A phenylalanine in a surface loop lay at the centre of the site, ringed by side chains of the starting nanobody. It belonged to the target, an HTH LytTR-type domain-containing protein from Paenibacillus.

Target sequence: MISVTISPDRGEKLLEVDTILFIESQSSIQRIAMHTFDGVFYTVGPLGYWEMLFNNEGYRFYNVDRSYTINVDKLTGINFAFKLAEFANVQINKKMTCTMAGRRFNKVAEELRVLNPGIVISR

Starting nanobody: QLQLVESGGGLVQAGGSLRLSCTASGSTDRMGWFRQGPGKEREFVASINVASGRTYYVDSVKGRFTISRDNAKNTLYLQMNSLKSEDTAVYYCAALTLNILDSKVHWGKGTRVTVSS

Here is the predicted structure of the unmutated complex.
Amino acid sequence: MISVTISPDRGEKLLEVDTILFIESQSSIQRIAMHTFDGVFYTVGPLGYWEMLFNNEGYRFYNVDRSYTINVDKLTGINFAFKLAEFANVQINKKMTCTMAGRRFNKVAEELRVLNPGIVISR
Amino acid sequence: QLQLVESGGGLVQAGGSLRLSCTASGSTDRMGWFRQGPGKEREFVASINVASGRTYYVDSVKGRFTISRDNAKNTLYLQMNSLKSEDTAVYYCAALTLNILDSKVHWGKGTRVTVSS
């Protein structure tokens, strides 16, 4: 569990790391946004600190863009046309996406397919 | 089924401008423009996240092209300025729907843009 806030400035709560789909650097407000199906929660950065912390705890977080690091175990698909990482949960009828960097897309997509062979490729 | 109807293509001299339009028949999660030049594969040009308004561009068009959307009209635009001969292509509108069970990319029929020197 980690301490986060419900808004950028206040509303402390504890967040289970295995609910995190991806994390986002929001440079304009100097915050890291933790994206979950239950909402977006905030902490301070940098992005690489959280990636390293979670991976040291045995999670699999992978950087896909300057601003986005994803939880590989939550990844359900990759959209090749729009270059998106997709996170779907059919039981609650929700899908979330984040951008994958265009320059690295092919390399990162192939690595993610190896790490999580069950993901769906959309074109 | 989601339908995408493009318009605004044509012939323009190098350095000129065109504005492409694409009207969607239903709600969308993402919309974008792609293009296919002569003898080339289809390539990404620009996209917009409908909910956030965040935009994305391929490097070759940054500063020259602007993607935008009119939410009330459900219409996507591409303002193309400072056009070059290398911008000659069929331009396609594309979208992802909000339907979680519909994972495919929906494509328009395309509109031709020809940039003459």
């Amino acid at each position: 569990m980690i301490s986060v806030t419900i808004s950028p400035d206040r509303g402390e709560k504890l967040l289970e790391v295995d609910t995190i789909l991806f994390i986002e650097s929001q440079s304009s407000i100097q915050r890291i946004a933790m994206h979950t199906f239950d909402g977006v929660f905030y902490t301070v950065g940098p992005l690489g600190y959280w990636e390293m912390l979670f991976n040291n705890e045995g999670y699999r977080f992978y950087n896909v863009d300057r601003s986005y690091t994803i939880n590989v175990d939550k990844l359900t698909g990759i959209n090749f046309a729009f270059k998106l990482a997709e996170f779907a949960n059919v039981q609650i009828n929700k899908k979330m996406t984040c951008t994958m960097a265009g320059r690295r897309f092919n390399k990162v997509a192939e690595e993610l397919r190896v790490l999580n062979p069950g993901i769906v490729i959309s074109r | 089924q989601l339908q995408l109807v493009e318009s605004g293509g044509g012939l323009v001299q190098a350095g000129g401008s065109l504005r492409l339009s694409c009207t969607a028949s239903g709600s969308t999660d993402r919309m974008g423009w792609f293009r296919q030049g002569p003898g080339k594969e289809r390539e990404f040009v620009a996209s917009i996240n409908v909910a956030s308004g965040r935009t994305y561009y391929v490097d070759s068009v940054k500063g020259r092209f602007t993607i935008s959307r009119d939410n009330a009209k459900n219409t996507l635009y591409l303002q193309m300025n400072s056009l070059k001969s290398e911008d000659t292509a069929v331009y396609y509108c594309a979208a992802l729907t909000l339907n979680i069970l519909d994972s495919k990319v929906h494509w328009g029929k395309g509109t031709r843009v020809t940039v003459s020197s």

Nothing was measured in a laboratory: the structures were predictions, and each effect was judged from the computed interface. Numbering runs sequentially along each chain and follows no antibody scheme.

That phenylalanine, Phe82, met binder Arg30 in CDR1, Phe34 and Ser47 on the framework face, and Ala94, Leu96 and Val105 in CDR3. Further along CDR3, Ile100 rested on target strand residues Ala88 and Asn93 to Lys95. In the CDR2 region, Arg54 paired with target Glu24, and Tyr56 lay against target Thr99. Each round edited the best design so far, the incumbent.

Round 1 made Gly32Phe, in the strand following CDR1, and gave a far poorer predicted binder. The glycine had only grazed target Phe82, and the variant could not be placed reliably on the target. A bulky ring probably had no room beside the space that Phe82 occupied.

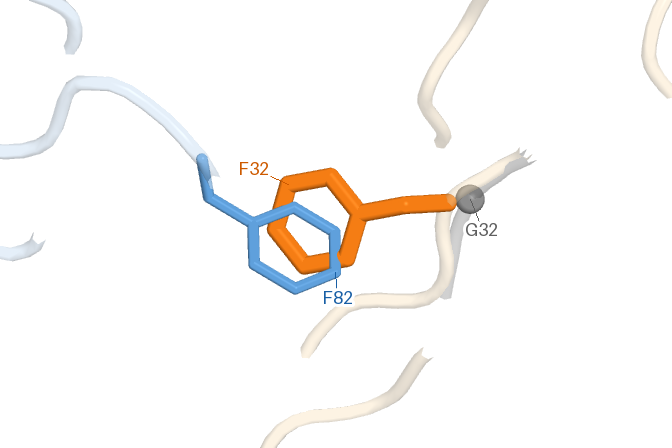
Gly32Phe beside target Phe82, with the variant laid onto the earlier pose; the old residue is gray, the new one orange and the target blue. These views use one predicted model apiece and draw its polar contacts as dashes; the text goes by what most predictions agree on, which may be fewer bonds.

Round 2 made Asn99Thr in CDR3, and the modelled interface improved. The asparagine had held no steady contact, whereas the threonine made a backbone hydrogen bond to target Lys95, as binder Asp102 now did too. Binder Leu98 settled on target Thr97, and Arg30 moved its hydrogen bond from target Thr97 to target Thr99, although Leu96 and Ile100 gave up some packing. A beta-branched residue restricts its backbone, so threonine may have shaped the loop to suit the target strand. This design became the incumbent.

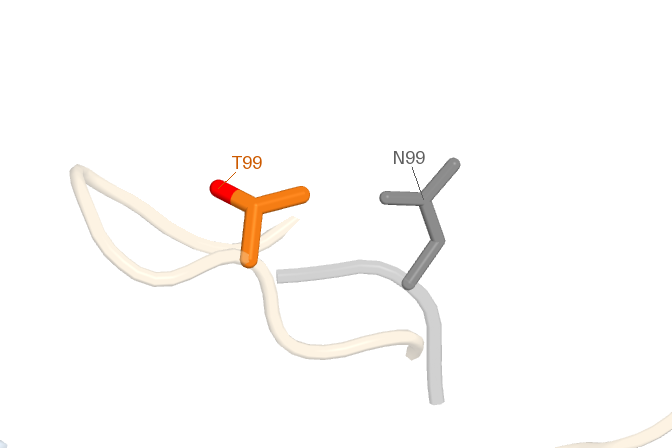
Asn99Thr, with the old binder laid onto the new pose and no target residue near enough to draw.

With Arg30Leu in round 3, the modelled interface deteriorated sharply. Arginine had lain across target Phe82 and Leu84 while hydrogen bonding to target Thr99. Leucine only brushed that surface, and CDR3 rearranged its contacts around target Lys95. Hydrophobicity alone seemed insufficient where a nonpolar patch bordered threonine hydroxyls.

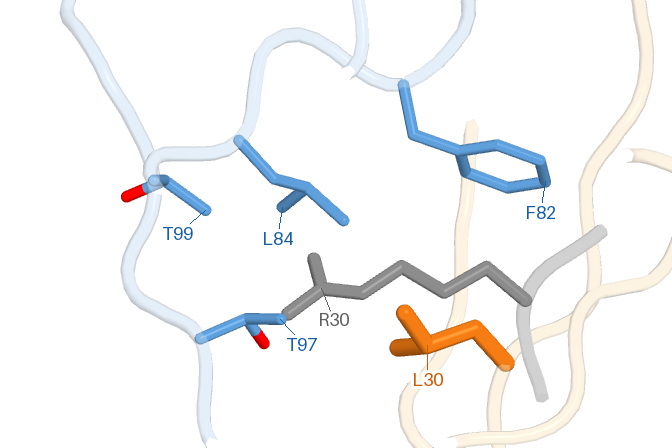
Arg30Leu with target Phe82, Leu84, Thr97 and Thr99.

Round 4 combined Ile100Val, Asp102Glu and Ser103Arg in CDR3, yielding a much poorer predicted binder. Valine stayed on target Val90 but left Ala88, and glutamate lost the backbone bond to target Lys95. Arginine formed a salt bridge with target Glu86, replacing the serine's hydrogen bonds to target Asn79, Glu86 and Ser122, though a backbone bond to Ser122 survived. The new charge pair did not rescue the combination, and no single edit could be blamed.

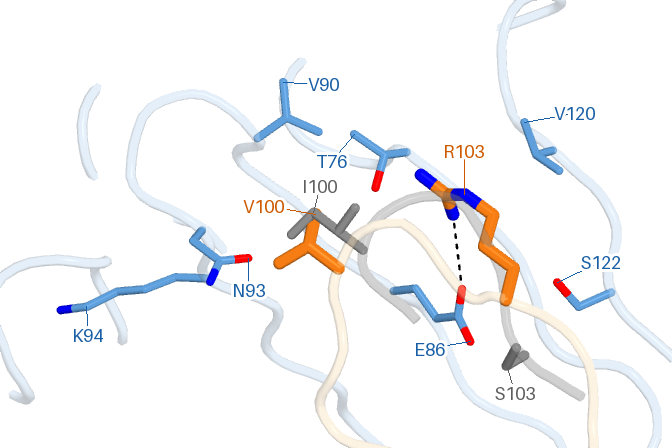
Ile100Val and Ser103Arg with target residues including Glu86, Val90, Asn93 and Ser122.

Asp102Tyr and Ser103Tyr came together in round 5, and the modelled interface deteriorated severely. The small polar originals had tied CDR3 to target Lys95, Asn79, Glu86 and Ser122. With adjacent aromatic rings in their place, no dependable complex emerged, perhaps because this stretch lay too close to the target to accept them.

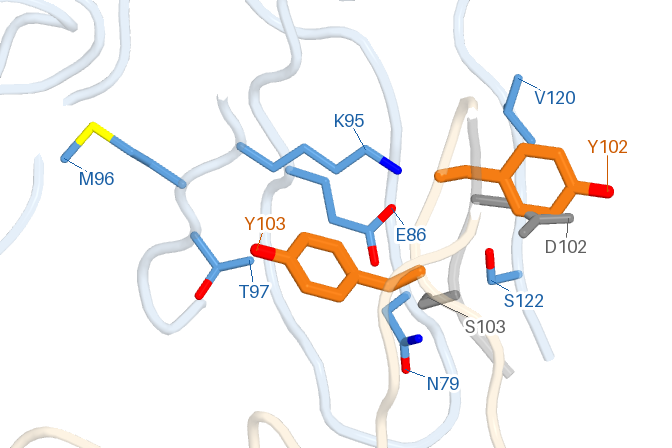
Asp102Tyr and Ser103Tyr near target Asn79, Glu86, Lys95 and Ser122.

Round 6 tested Ile100Phe alone, and the result was a far poorer predicted binder. The ring kept isoleucine's contacts with target Val90, Asn93 and Lys94 but lost Ala88. Further away, binder Arg30 lost its hydrogen bond, Leu98 left target Thr97, and Ser103 lost its backbone bond to target Ser122. The larger side chain may have levered the binder out of its seat.

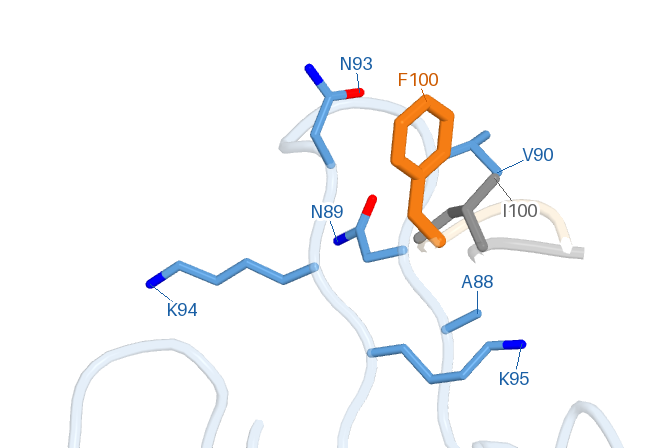
Ile100Phe among target Ala88, Val90, Asn93, Lys94 and Lys95.

In round 7, Asp102Glu, Ser103Arg and Val105Ile made the modelled interface deteriorate greatly. Val105 had nestled against target Ala81, Phe82 and Arg123, but the variant's placement was too uncertain for new contacts to be read. The edits shared with round 4 cast suspicion on longer side chains at 102 and 103, leaving the isoleucine's own effect unknown.

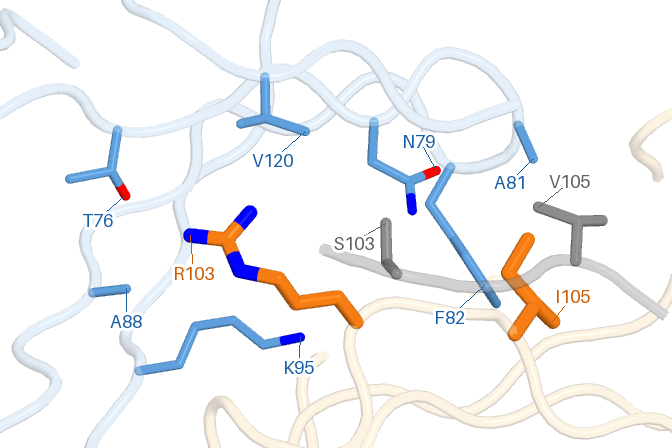
Ser103Arg and Val105Ile with target residues including Asn79, Ala81, Phe82 and Val120.

Ser103Asp, the sole edit of round 8, produced a much poorer predicted binder. The serine's hydrogen bonds gave way to glancing contact with target Lys95 and Ser122, and binder Thr99 and Asp102 lost their backbone bonds to Lys95. A hydroxyl can both donate and accept hydrogen bonds. A carboxylate only accepts them, and here it was probably also repelled by target Glu86.

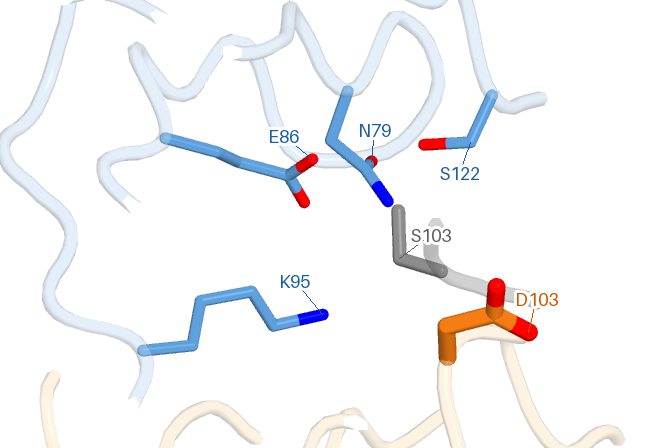
Ser103Asp with target Asn79, Glu86, Lys95 and Ser122.

Round 9 brought Tyr56His, Ile100Asn and Asp102Tyr, and the modelled interface deteriorated steeply. Histidine still leaned on target Thr99, without tyrosine's hydrogen bond. Asparagine merely skimmed the patch around target Val90, and Tyr102 found no lasting partner to replace target Lys95. The CDR3 losses looked the likelier cause, though the edits were not separated.

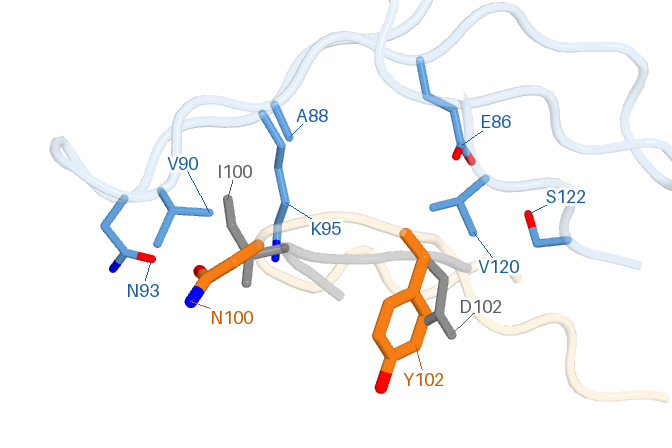
Ile100Asn and Asp102Tyr near target Ala88, Val90, Asn93 and Lys95.

Tyr56Phe, Leu101Lys and Ser103Lys, in round 10, gave a far poorer predicted binder. Phenylalanine kept the packing on target Thr99 but had no hydroxyl to bond with it. Lys101 lost even the light contacts of the leucine, and Lys103 only grazed target Asn79 and Ser122. A positive charge at 103 thus did not guarantee pairing with target Glu86.

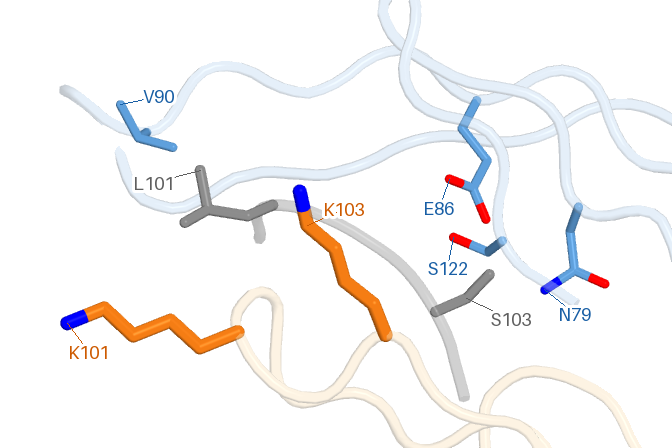
Leu101Lys and Ser103Lys with target Asn79, Glu86, Val90 and Ser122.

Round 11 paired Arg30His with Ser103Arg, and the modelled interface deteriorated heavily. Histidine covered target Phe82, Leu84 and Thr97 but made no hydrogen bond. Arg103 again formed a salt bridge with target Glu86, while binder Thr99 and Asp102 lost their backbone bonds to target Lys95. As in round 4, accommodating the arginine may have displaced the loop.

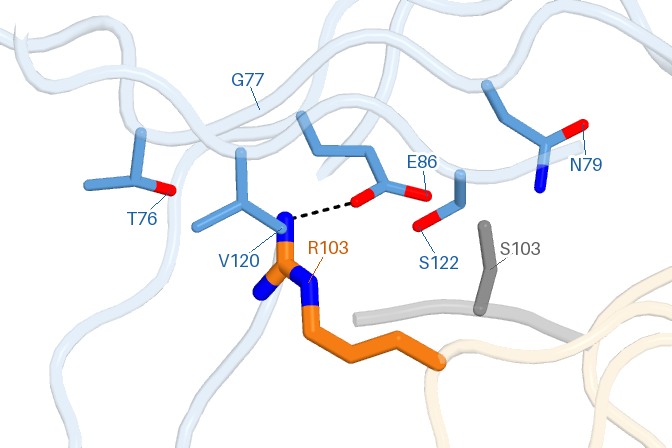
Ser103Arg among target Asn79, Glu86, Val120 and Ser122.

From Leu96Trp and Ile100Glu in round 12 came a much poorer predicted binder, with no trustworthy docking arrangement. Leucine had flanked target Phe82, and isoleucine had covered target Ala88 and Val90. Crowding by tryptophan or a charge on the nonpolar patch could each have been responsible.

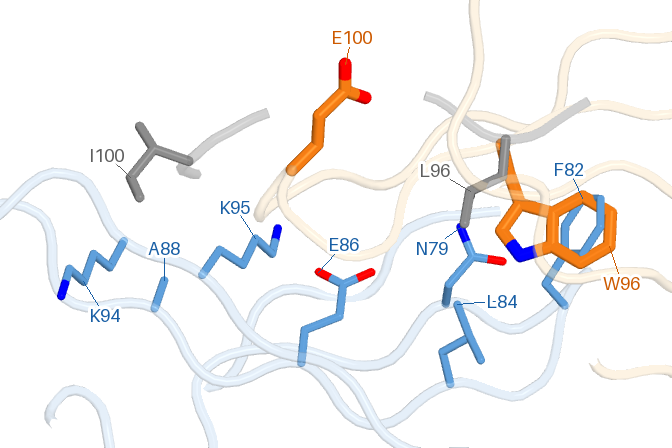
Leu96Trp and Ile100Glu laid onto the earlier pose, near target Phe82, Leu84, Ala88 and Lys94.

Round 13 combined Arg30Tyr, Arg54Phe and Ile100Val, yielding a better predicted binder. Tyrosine preserved the packing on target Phe82 and Leu84 and hydrogen bonded to target Thr97, offering, like arginine, a broad surface with a far-reaching polar tip. Phe54 gave up the arginine's links to target Glu24 and Tyr68, valine held only target Val90 and Asn93, and binder Tyr56 lost its hydrogen bond. These contacts, mostly losses, did not explain the gain, although Tyr30 was a plausible contributor. All three edits passed into the new incumbent.

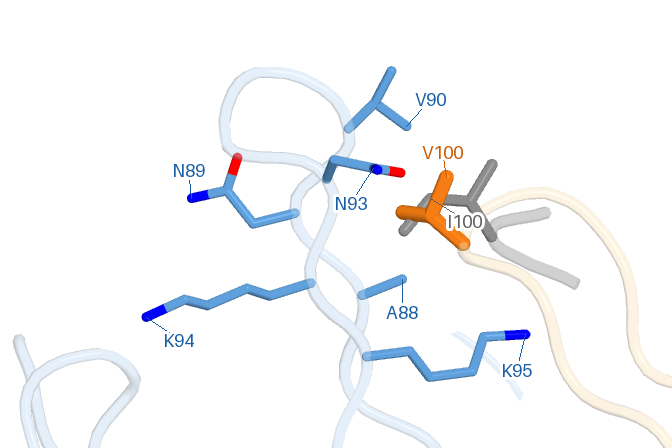
Ile100Val with target Ala88, Val90, Asn93, Lys94 and Lys95.

After Val105Thr in round 14, the modelled interface deteriorated. Threonine, similar to valine in shape, kept target Phe82 and Arg123 but lost Ala81. It gained a hydrogen bond to target Asn79 just as binder Ser103 lost its own, and the backbone bonds along target Lys95 were rearranged. The new hydroxyl may have competed with an existing partner while removing useful nonpolar surface.

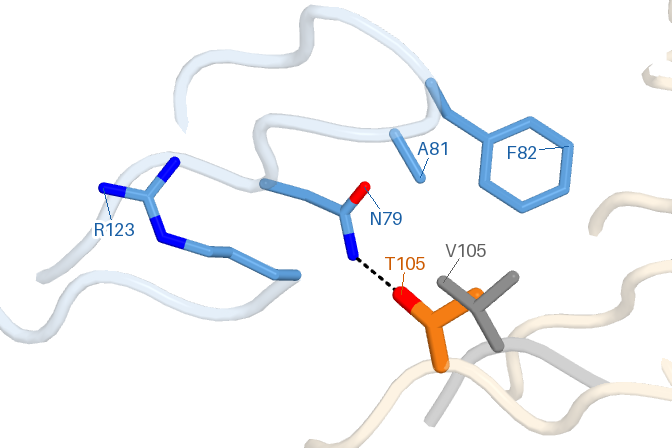
Val105Thr with target Asn79, Ala81, Phe82 and Arg123.

Round 15 tried Tyr56His alone and left the modelled interface essentially unchanged. Either ring rested on target Thr99, which suggested that this packing did not require tyrosine in particular. The incumbent kept Tyr56.

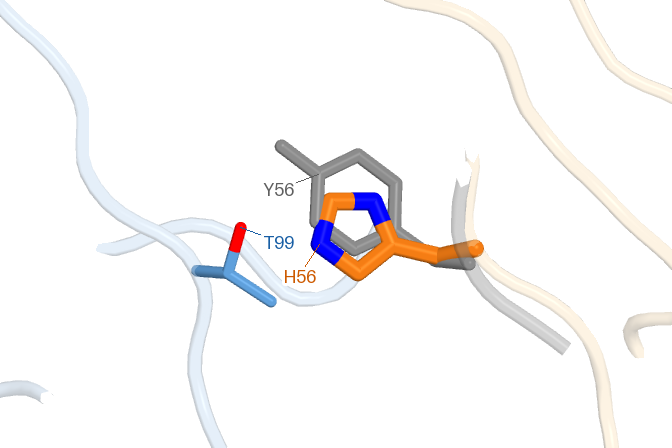
Tyr56His against target Thr99.

Tyr56Thr, Leu96Trp and Thr99Tyr made the round 16 variant a far poorer predicted binder. The original residues had engaged target Thr99, Phe82 and Lys95, respectively, and their replacements yielded no reliable complex. Tryptophan at 96 had also featured in round 12, hinting at limited room beside Phe82, but it was never tested alone.

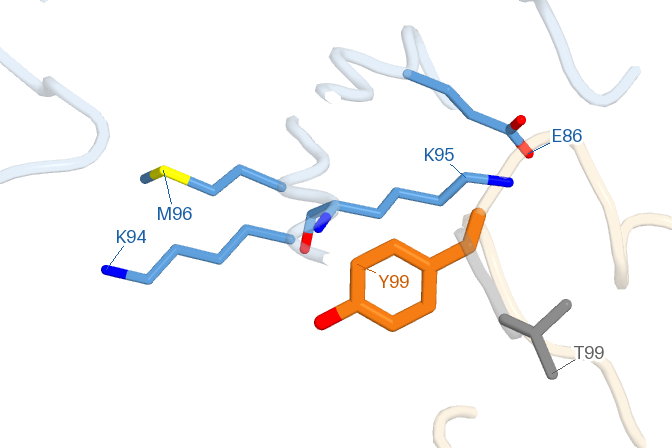
Binder edit Thr99Tyr laid onto the earlier pose, with target Glu86, Lys94, Lys95 and Met96.

Round 17 made Phe54Arg and Lys104Ile, and the modelled interface improved. Where phenylalanine had lacked a steady partner, the restored arginine regained its salt bridge to target Glu24 and its hydrogen bond to target Tyr68. Position 104 in CDR3 made no persistent contact as either residue. Arginine therefore offered the readier explanation, though an indirect effect of isoleucine remained possible. Both edits were kept.

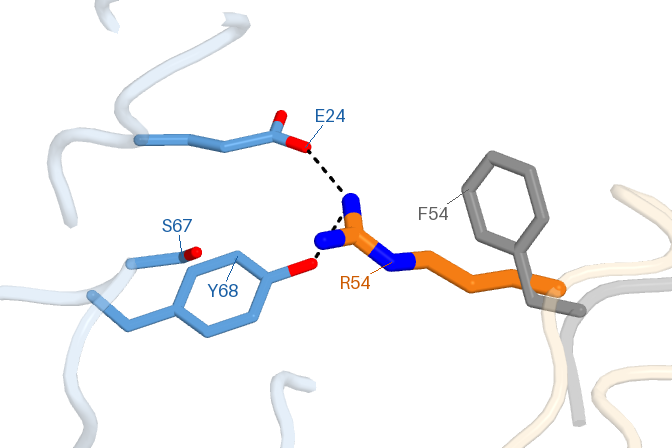
Phe54Arg with target Glu24, Ser67 and Tyr68.

This design was the best overall, a far better predicted binder than the starting nanobody, with a confidently modelled interface. It differed from the start by Arg30Tyr, Asn99Thr, Ile100Val and Lys104Ile.

Final nanobody: QLQLVESGGGLVQAGGSLRLSCTASGSTDYMGWFRQGPGKEREFVASINVASGRTYYVDSVKGRFTISRDNAKNTLYLQMNSLKSEDTAVYYCAALTLTVLDSIVHWGKGTRVTVSS

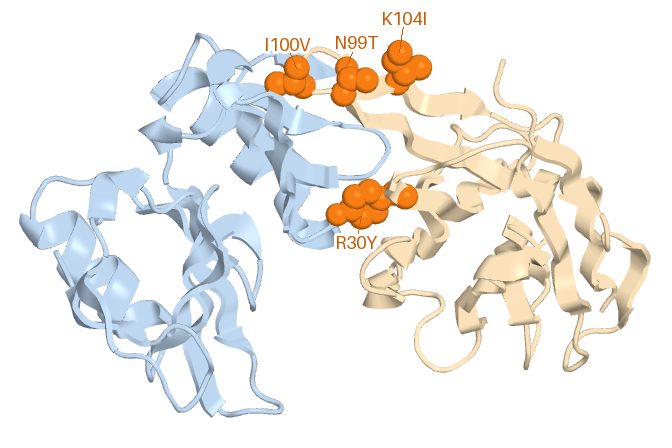
The final complex, with the target pale blue, the binder pale orange and side chains that differ from the start as orange spheres.

The predictions favored a close-fitting enclosure for target Phe82, built from binder Tyr30, Phe34, Ser47, Ala94, Leu96 and a nonpolar Val105, with glycine retained at 32. Position 30 did best with a side chain that both covered the nonpolar patch and hydrogen bonded to a target threonine. In CDR3, they favored Thr99 and Asp102 for backbone bonds to target Lys95, a compact aliphatic residue at 100 against target Val90, and the small hydroxyl of Ser103 between target Asn79 and Glu86. Arginine at 54 suited target Glu24, while position 56 accepted tyrosine or histidine.

Single edits argued against phenylalanine at 32 or 100, leucine at 30, aspartate at 103 and threonine at 105. Combined edits argued, less directly, against tryptophan at 96, polar residues at 100 and larger side chains at 102 or 103, even one that offered a new salt bridge.